Tuning an antibody against a bacterial benzoate regulator

The starting design was an antibody Fv, a pair of heavy and light variable domains, set against an anaerobic benzoate catabolism transcriptional regulator from Bacillota, or possibly one domain of it. All structures and binding changes here came from a computer model judging predicted interfaces, and none was measured.

Target sequence: MKEKKPINLEIGQNVKQIRENAGLTQERLAELIGLGVKHLSAIECGAVGVSLATLKQLCVLLSVPADAILFGIESSNSEAERSAALQFLTDRLSHLPDADFWATKEILDKLLEVMARSR

Starting design: VH: EVQLVESGGGLVQPGGSLRLSCAASGFTISGPQIHWVRQAPGKGLEWVASILPNIEVISYADSVKGRFTISADTSKNTAYLQMNSLRAEDTAVYYCARAEWLRLGSSSRKWSIYILYWGQGTLVTVSS VL: DIQMTQSPSSLSASVGDRVTITCRASQSIGNRLAWYQQKPGKAPKLLIYSASNLQSGVPSRFSGSRSGTDFTLTISSLQPEDFATYYCQQNYGTPLTFGQGTKVEIK

Folding the sequences together gives this model.
Amino acid sequence: MKEKKPINLEIGQNVKQIRENAGLTQERLAELIGLGVKHLSAIECGAVGVSLATLKQLCVLLSVPADAILFGIESSNSEAERSAALQFLTDRLSHLPDADFWATKEILDKLLEVMARSR
Amino acid sequence: EVQLVESGGGLVQPGGSLRLSCAASGFTISGPQIHWVRQAPGKGLEWVASILPNIEVISYADSVKGRFTISADTSKNTAYLQMNSLRAEDTAVYYCARAEWLRLGSSSRKWSIYILYWGQGTLVTVSS
Amino acid sequence: DIQMTQSPSSLSASVGDRVTITCRASQSIGNRLAWYQQKPGKAPKLLIYSASNLQSGVPSRFSGSRSGTDFTLTISSLQPEDFATYYCQQNYGTPLTFGQGTKVEIK
């Protein structure tokens, strides 16, 4: 089992969102593009990458611009927006040097304590 | 120039049928979704149906499900709304509309799809 | 189904006035909201998409904003051509639904 690449996770999620926006099941979309359902599922969860051939098929069949697959579509709910922002912050914090991480954590803890009291 | 022209409206008795046409020019109908949206006299807008023509993904409002059929003929660049078992409450101006992909701001590479192009509408009157 | 509650149903204003129209979604829809303008006898025209994005060719006096499930269309300085009916439309999912409309009339 290969470790999932960030680009495959991103594009896979975009494919999933575009499919759901079009009202399609994985089974139906896989049939339309000539893939197995397990293969499409692996693409959407980021386990494998989208080939250029599959990218072009999605653009033509679903009438979507390539940028929608590569960069995404508008988020469908605020919970997804909040979750994505949290993940982005977590990634940035995890890459800090150890001293900077702990200093940042202390500042955040204090800020959150102050905000909780003033609410 | 993108144009949508509806036709086929008219007066019909309750229980009757009509077929509306939406002729497209300046683009191919086989692109993003085509919608039918209706507006009863003096009232607001009500979505009726949509089709994604290339793969025939279709949705209907509950108020018309089982009575109306949306379709598209890409060779004629035309969408259709077959309306059966018509009722007085179906009286409205029927608009054909097309969605288009729009970019979200100048600093974003993200896209979303919204109804952008509208025809001028065709009046359907259901009355004894 | 997602209900869109639009207010007010009508308003009277003078040229140059600031006009604000609100629309509330019955559930979270993110930014998936459009605003349309409709003049008598004409088809609707897209003004704002994705809550705050100004459609090409629409004057900059139109703006849109979101706070949670509340959406606002603002006309900063009303012009004679802005007397029309305005509709919000949720673009989150089918069935697509519109607000009931706001008629903006000459005072």

Antibody residues carry H: or L: for the heavy or light chain, numbered sequentially along each, and target residues have no prefix. In the starting model, CDR-H1 lay against Ser63, and H:Ile55 in CDR-H2 rested on Leu24, Leu32 and Leu61. The long CDR-H3 followed the target from Ser63 to Glu74, while the light chain met Asn21 and the loop from Glu74 to Ser76. Each candidate was made from the working design, the best so far, and compared with it.

For predicted binding, the first candidate, H:W101M/L:G30K/L:N31H, was highly detrimental. H:Trp101 in CDR-H3 had packed on Val64, Pro65 and Ile73 and hydrogen-bonded to the Ser63 backbone, whereas the two CDR-L1 residues had only grazed the target. Methionine lacks both the broad ring and its hydrogen-bond donor, a plausible cause, but the model could not place this variant reliably.

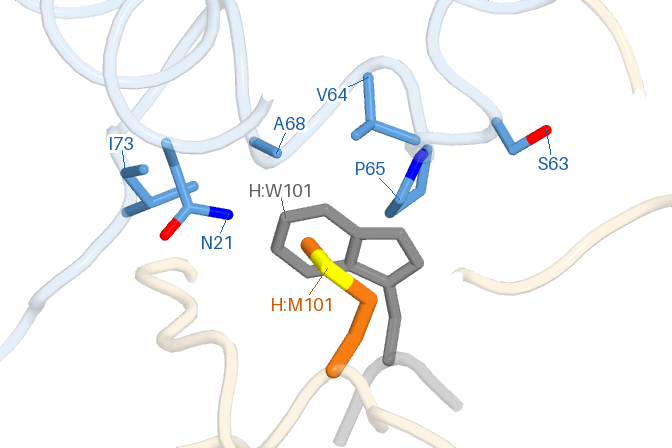
H:W101M near Ser63, Val64, Pro65 and Ile73, with the old side chain gray, the new one orange and target residues blue. In every panel, a dashed line is a polar contact in that particular model; the text goes by what most predictions agree on, which may be fewer bonds.

H:I113Y/L:R32K/L:S50N was predicted to bind more weakly than the working design. L:Lys32 formed a salt bridge with Glu74 but gave up the arginine's hydrogen bond to Asn21. L:Asn50 lost the serine's bond to Glu74, and H:Tyr113 merely brushed Asn21, as isoleucine had. Heavy-chain bonds to Ser63 also disappeared, so the losses may have outweighed the new charge pair.

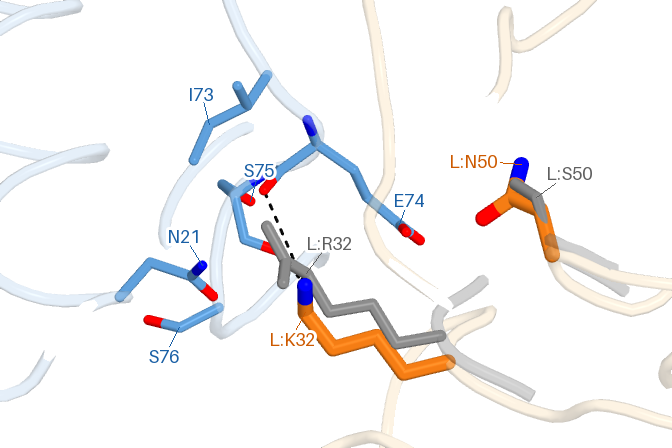
L:R32K/L:S50N with Asn21 and the stretch from Ile73 to Ser76.

When H:W101Y/H:L104R/L:Y92L was introduced, the modelled complex was far weaker. The original residues had all packed on the target, with H:Leu104 on Glu74 and L:Tyr92 on Ser76. No dependable pose emerged to show what their replacements did, although the tryptophan had again been removed.

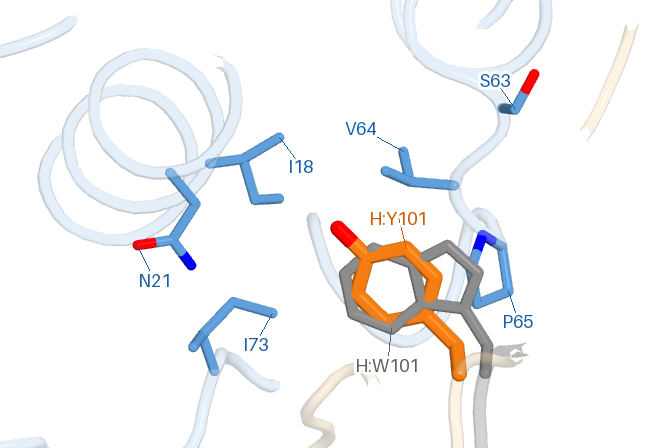
H:W101Y beside Ser63, Val64, Pro65 and Ile73.

H:P32R/H:L104N/L:G30R came out far behind in the predictions. H:Pro32 in CDR-H1 had packed on Ser63, which arginine hardly reached, and hydrogen bonds from H:Ser30 and H:Asn54 to that serine vanished. H:Asn104 gained a bond to Glu74, while L:Arg30 only skimmed Ser75. Proline restricts a backbone, so replacing it may have unsettled the loop.

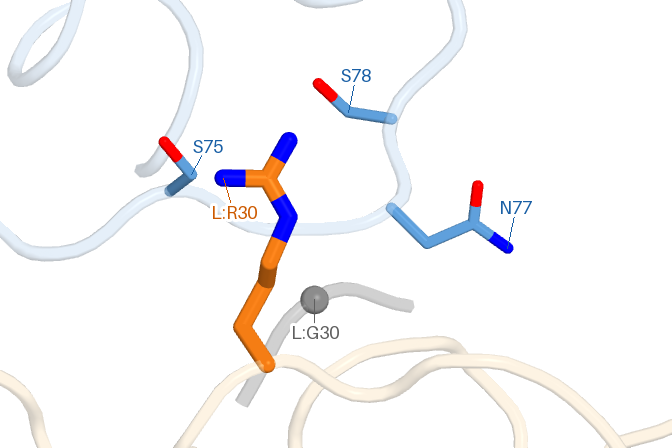
L:G30R near Ser75, Asn77 and Ser78.

The H:W101N/H:Y114H/L:G30T variant was expected to bind far less tightly. It put a small polar residue where tryptophan had covered a nonpolar patch, and replaced the CDR-H3 tyrosine that hydrogen-bonded to Glu74. The pose was too uncertain to read new contacts from, and the starting design stayed in place.

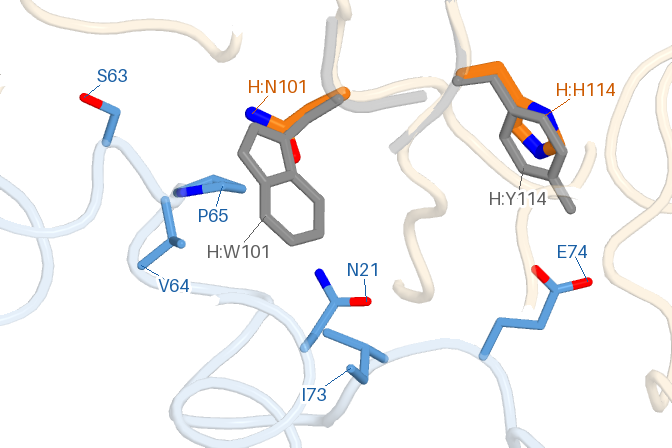
H:W101N/H:Y114H laid onto the earlier design's pose, with Ser63, Val64, Pro65, Ile73 and Glu74.

As far as predicted binding went, H:Q33R/H:Y114N/L:R32K was beneficial, and it became the working design. H:Gln33 in CDR-H1 had made no lasting contact, but the longer arginine hydrogen-bonded to the backbone of Ala22. That may have offset the losses: H:Asn114 no longer held Glu74, and L:Lys32 dropped the bonds to Asn21 and Ser75 while staying on Glu74 and Ser76.

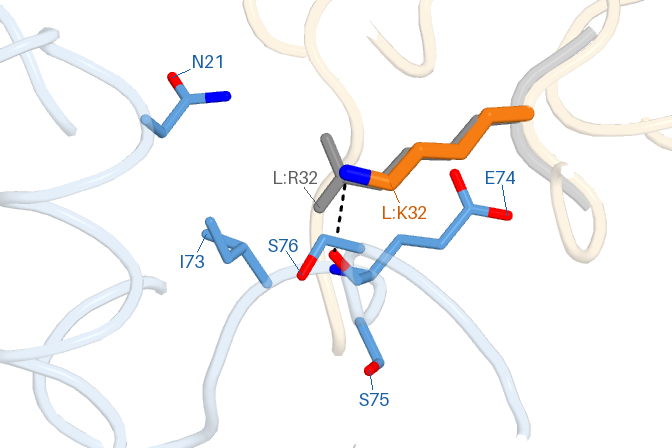
L:R32K with Asn21, Glu74, Ser75 and Ser76.

H:I55Q/L:N31T/L:Y92T was computed to bind more weakly than this new working design. H:Gln55 kept Leu32 and bonded to the Leu61 backbone, but left Leu24. L:Thr92 lost the tyrosine's hold on Ser76 and Asn77, while L:Thr31 gained a bond to Glu74. The new polar contacts apparently did not repay the lost packing.

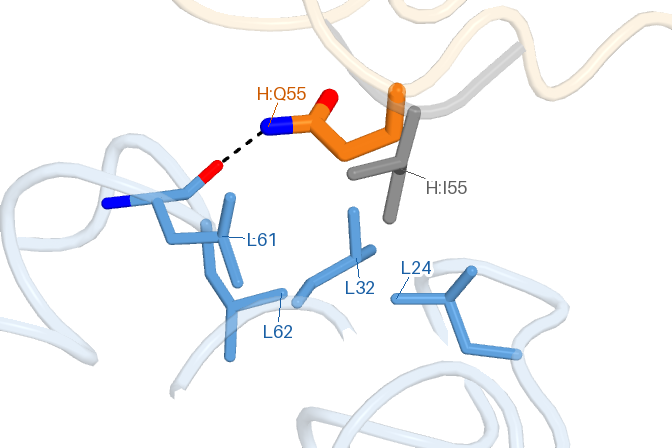
H:I55Q among Leu24, Leu32, Leu61 and Leu62.

With H:W101Y/H:K110I/L:Y92Q, the predicted complex was much weaker. H:Tyr101 still covered Val64, Pro65 and Ile73, but lacked the bond to the Ser63 backbone. Likewise, H:Ile110 in CDR-H3 kept the lysine's packing on Gly72 and Ile73 without its bond to the Phe71 backbone. L:Gln92 scarcely met Ser76. Covering the same surface seemed insufficient without suitably placed donors.

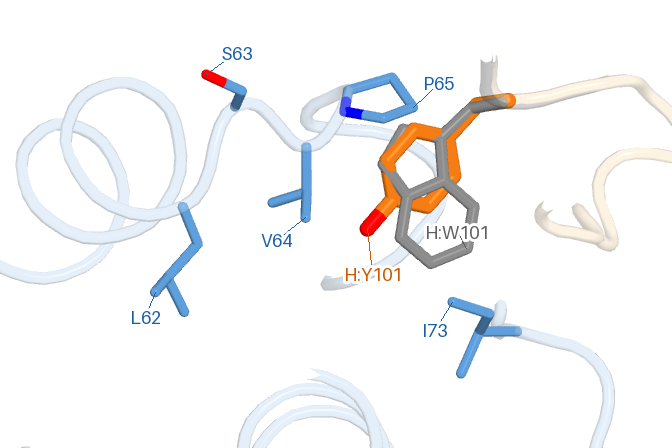
H:W101Y with Ser63, Val64, Pro65 and Ile73, the old binder laid onto the new pose.

H:R33K/H:S108D/H:K110R came out about level in the model and was not kept. H:Arg110 traded the Phe71 backbone bond for a salt bridge with Glu81, and both it and the new H:Asp108 packed on Phe88. Meanwhile H:Lys33 lost the arginine's bond to Ala22. A gain in one loop may have cancelled a loss in the other.

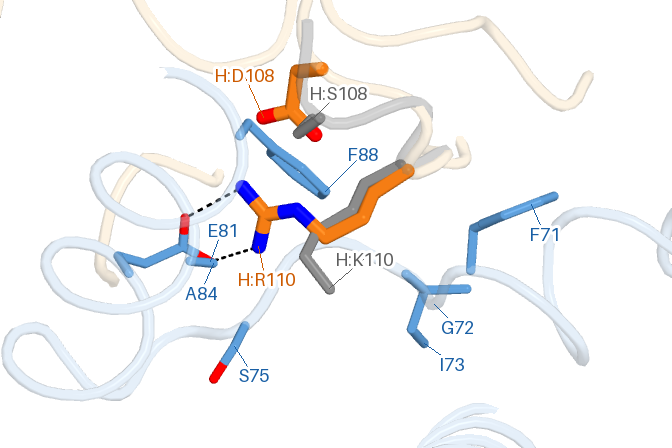
H:K110R/H:S108D near Gly72, Ile73, Glu81 and Phe88, the old binder laid onto the new pose.

The H:W111F/L:S28A/L:N31D variant was predicted to bind about as tightly as the working design, which stayed unchanged. In CDR-H3, H:Phe111 packed on Pro65, Asp67 and Ala68 just as tryptophan had, and kept the main-chain hydrogen bonds with Gly72 and Glu74. Those bonds need no particular side chain, so a smaller ring appeared to suffice. The CDR-L1 mutations lay at the fringe of the interface.

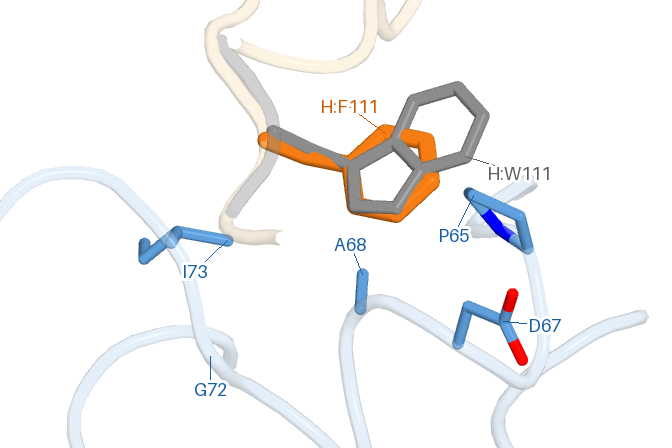
H:W111F against Pro65, Asp67 and Ala68, with Gly72 and Ile73.

For computed binding, H:G31N/H:I55F/L:N31T was detrimental. H:Phe55 reached more of the leucine patch, adding Leu29, Leu61 and Leu62, and L:Thr31 bonded to Glu74. However, H:Asn31 lost the glycine's backbone bond to Ser63, and bonds from H:Ser30 to Ser63 and H:Asn54 to Val60 went too. Either larger heavy-chain residue could have shifted these loops.

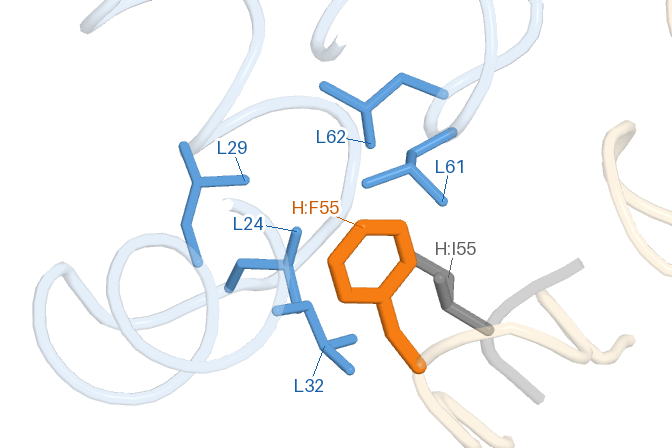
H:I55F among Leu24, Leu29, Leu32, Leu61 and Leu62.

H:W111Y/H:S112A/H:N114Y was predicted to bind more strongly and became the working design. H:Tyr111 preserved the tryptophan's contacts, and H:Ala112 packed on Glu74 where serine had hydrogen-bonded to it. The restored H:Tyr114 both packed on and bonded to Glu74, which asparagine had not reached. A ring with a hydroxyl suits glutamate's nonpolar stem and charged tip, though its share of the gain was not isolated.

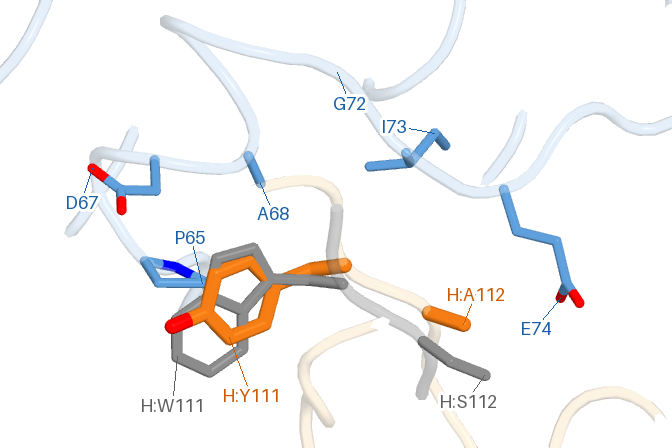
H:W111Y/H:S112A with Pro65, Asp67, Ala68 and Glu74.

When H:L104Y/L:G30Y/L:S50F was introduced, the modelled complex was weaker. H:Tyr104 stayed on Glu74, L:Tyr30 newly packed on Ser76, Asn77 and Glu81, and L:Phe50 covered Glu74, Ala84 and Phe88. Despite that extra surface, the hydrogen bond from L:Ser50 in CDR-L2 to Glu74 was gone. As with the earlier asparagine there, leaving the carboxylate short of a partner may have been costly.

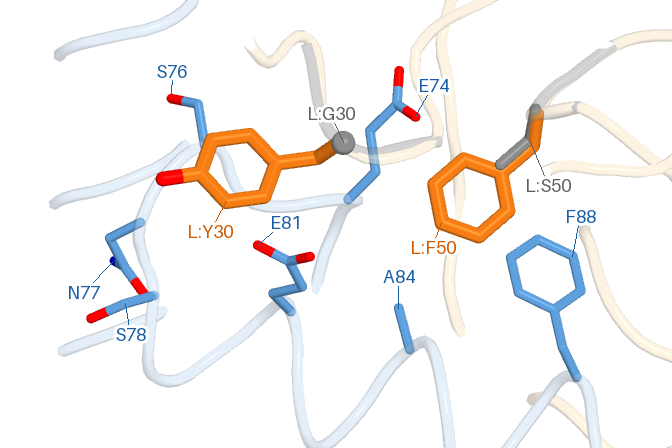
L:G30Y/L:S50F near Glu74, Ser76, Asn77, Glu81, Ala84 and Phe88, the old binder laid onto the new pose.

H:S30D/H:R33L/H:Y114T fell far behind in the predictions. None of the new residues held a steady contact. H:Ser30 had bonded to Ser63 through its backbone, H:Arg33 had by now only brushed Asn21 and Ala22, and H:Tyr114 had gripped Glu74. Threonine was probably too short, but an earlier candidate had improved without that tyrosine, so the other mutations may have shared the cost.

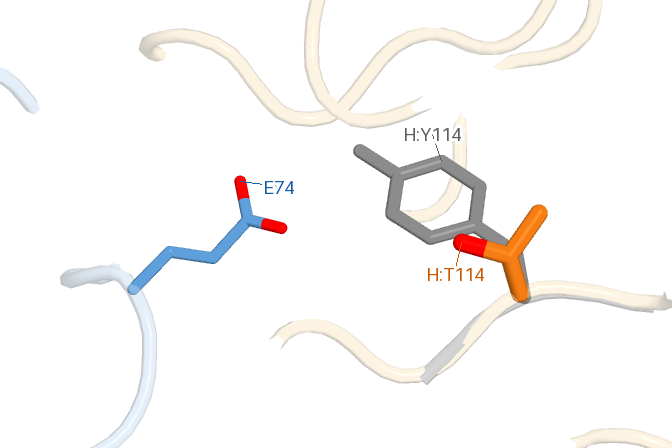
H:Y114T beside Glu74.

The H:T28A/H:L52M/H:K110R variant was expected to bind more tightly and was carried forward. H:Arg110 extended the lysine's packing on Gly72 to Phe71, bonded to the Ile73 backbone and formed a salt bridge with Glu81. In CDR-H2, H:Met52 kept the leucine's contact with Ala22 and added Leu62, while H:28 remained off the target. H:Ser30 lost its bond to Ser63, but H:Arg33 gained one to the Asn21 backbone. Longer side chains at H:52 and H:110 plausibly helped.

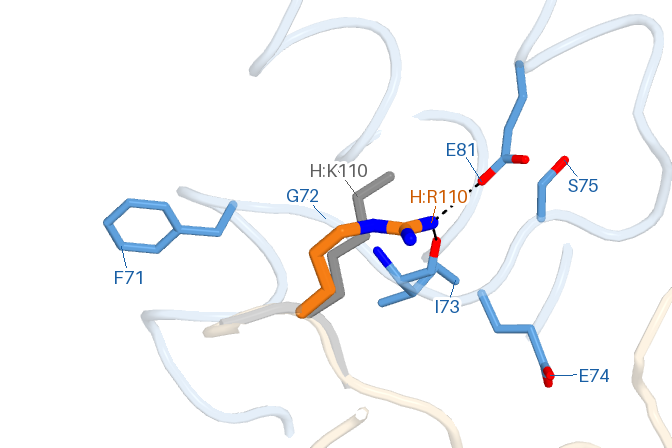
H:K110R with Phe71, Gly72, Ile73 and Glu81.

That candidate was the best overall, with a confidently modelled interface and predicted binding far better than the start. Its net mutations were H:T28A/H:Q33R/H:L52M/H:K110R/H:W111Y/H:S112A/L:R32K.

Final design: VH: EVQLVESGGGLVQPGGSLRLSCAASGFAISGPRIHWVRQAPGKGLEWVASIMPNIEVISYADSVKGRFTISADTSKNTAYLQMNSLRAEDTAVYYCARAEWLRLGSSSRRYAIYILYWGQGTLVTVSS VL: DIQMTQSPSSLSASVGDRVTITCRASQSIGNKLAWYQQKPGKAPKLLIYSASNLQSGVPSRFSGSRSGTDFTLTISSLQPEDFATYYCQQNYGTPLTFGQGTKVEIK

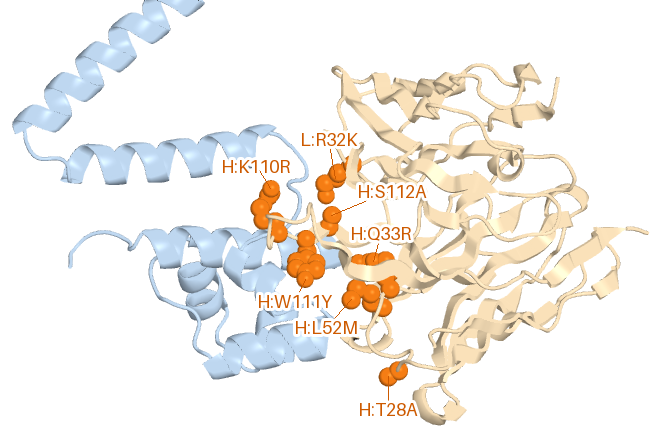
The whole final complex, with the target pale blue, the binder pale orange and side chains that differ from the start as orange spheres.

Because mutations always came in groups, the lessons rest on patterns. The predictions favored a CDR-H3 lying along the target from Ser63 to Glu74. They favored tryptophan at H:101, covering Val64, Pro65 and Ile73 while bonding to the Ser63 backbone, and every candidate that replaced it fared far worse. H:111 accepted any of the aromatic rings tried over Pro65, Asp67 and Ala68. Arginines at H:109 and H:110 paired with Asp67 and Glu81, while Glu74 was best served by hydroxyls from H:Tyr114 and L:Ser50, with packing from H:Leu104, H:Ala112 and L:Lys32.

Around that core, the predictions favored arginine at H:33 to reach the Asn21 and Ala22 backbone, flexible or branched nonpolar residues at H:52 and H:55 for the leucine patch, and tyrosine at L:92 against Ser76. They argued against replacing H:Gly31 or H:Pro32 beside Ser63, and against adding bulk at the expense of hydrogen bonds, since covering more of this target did not reliably improve modelled binding.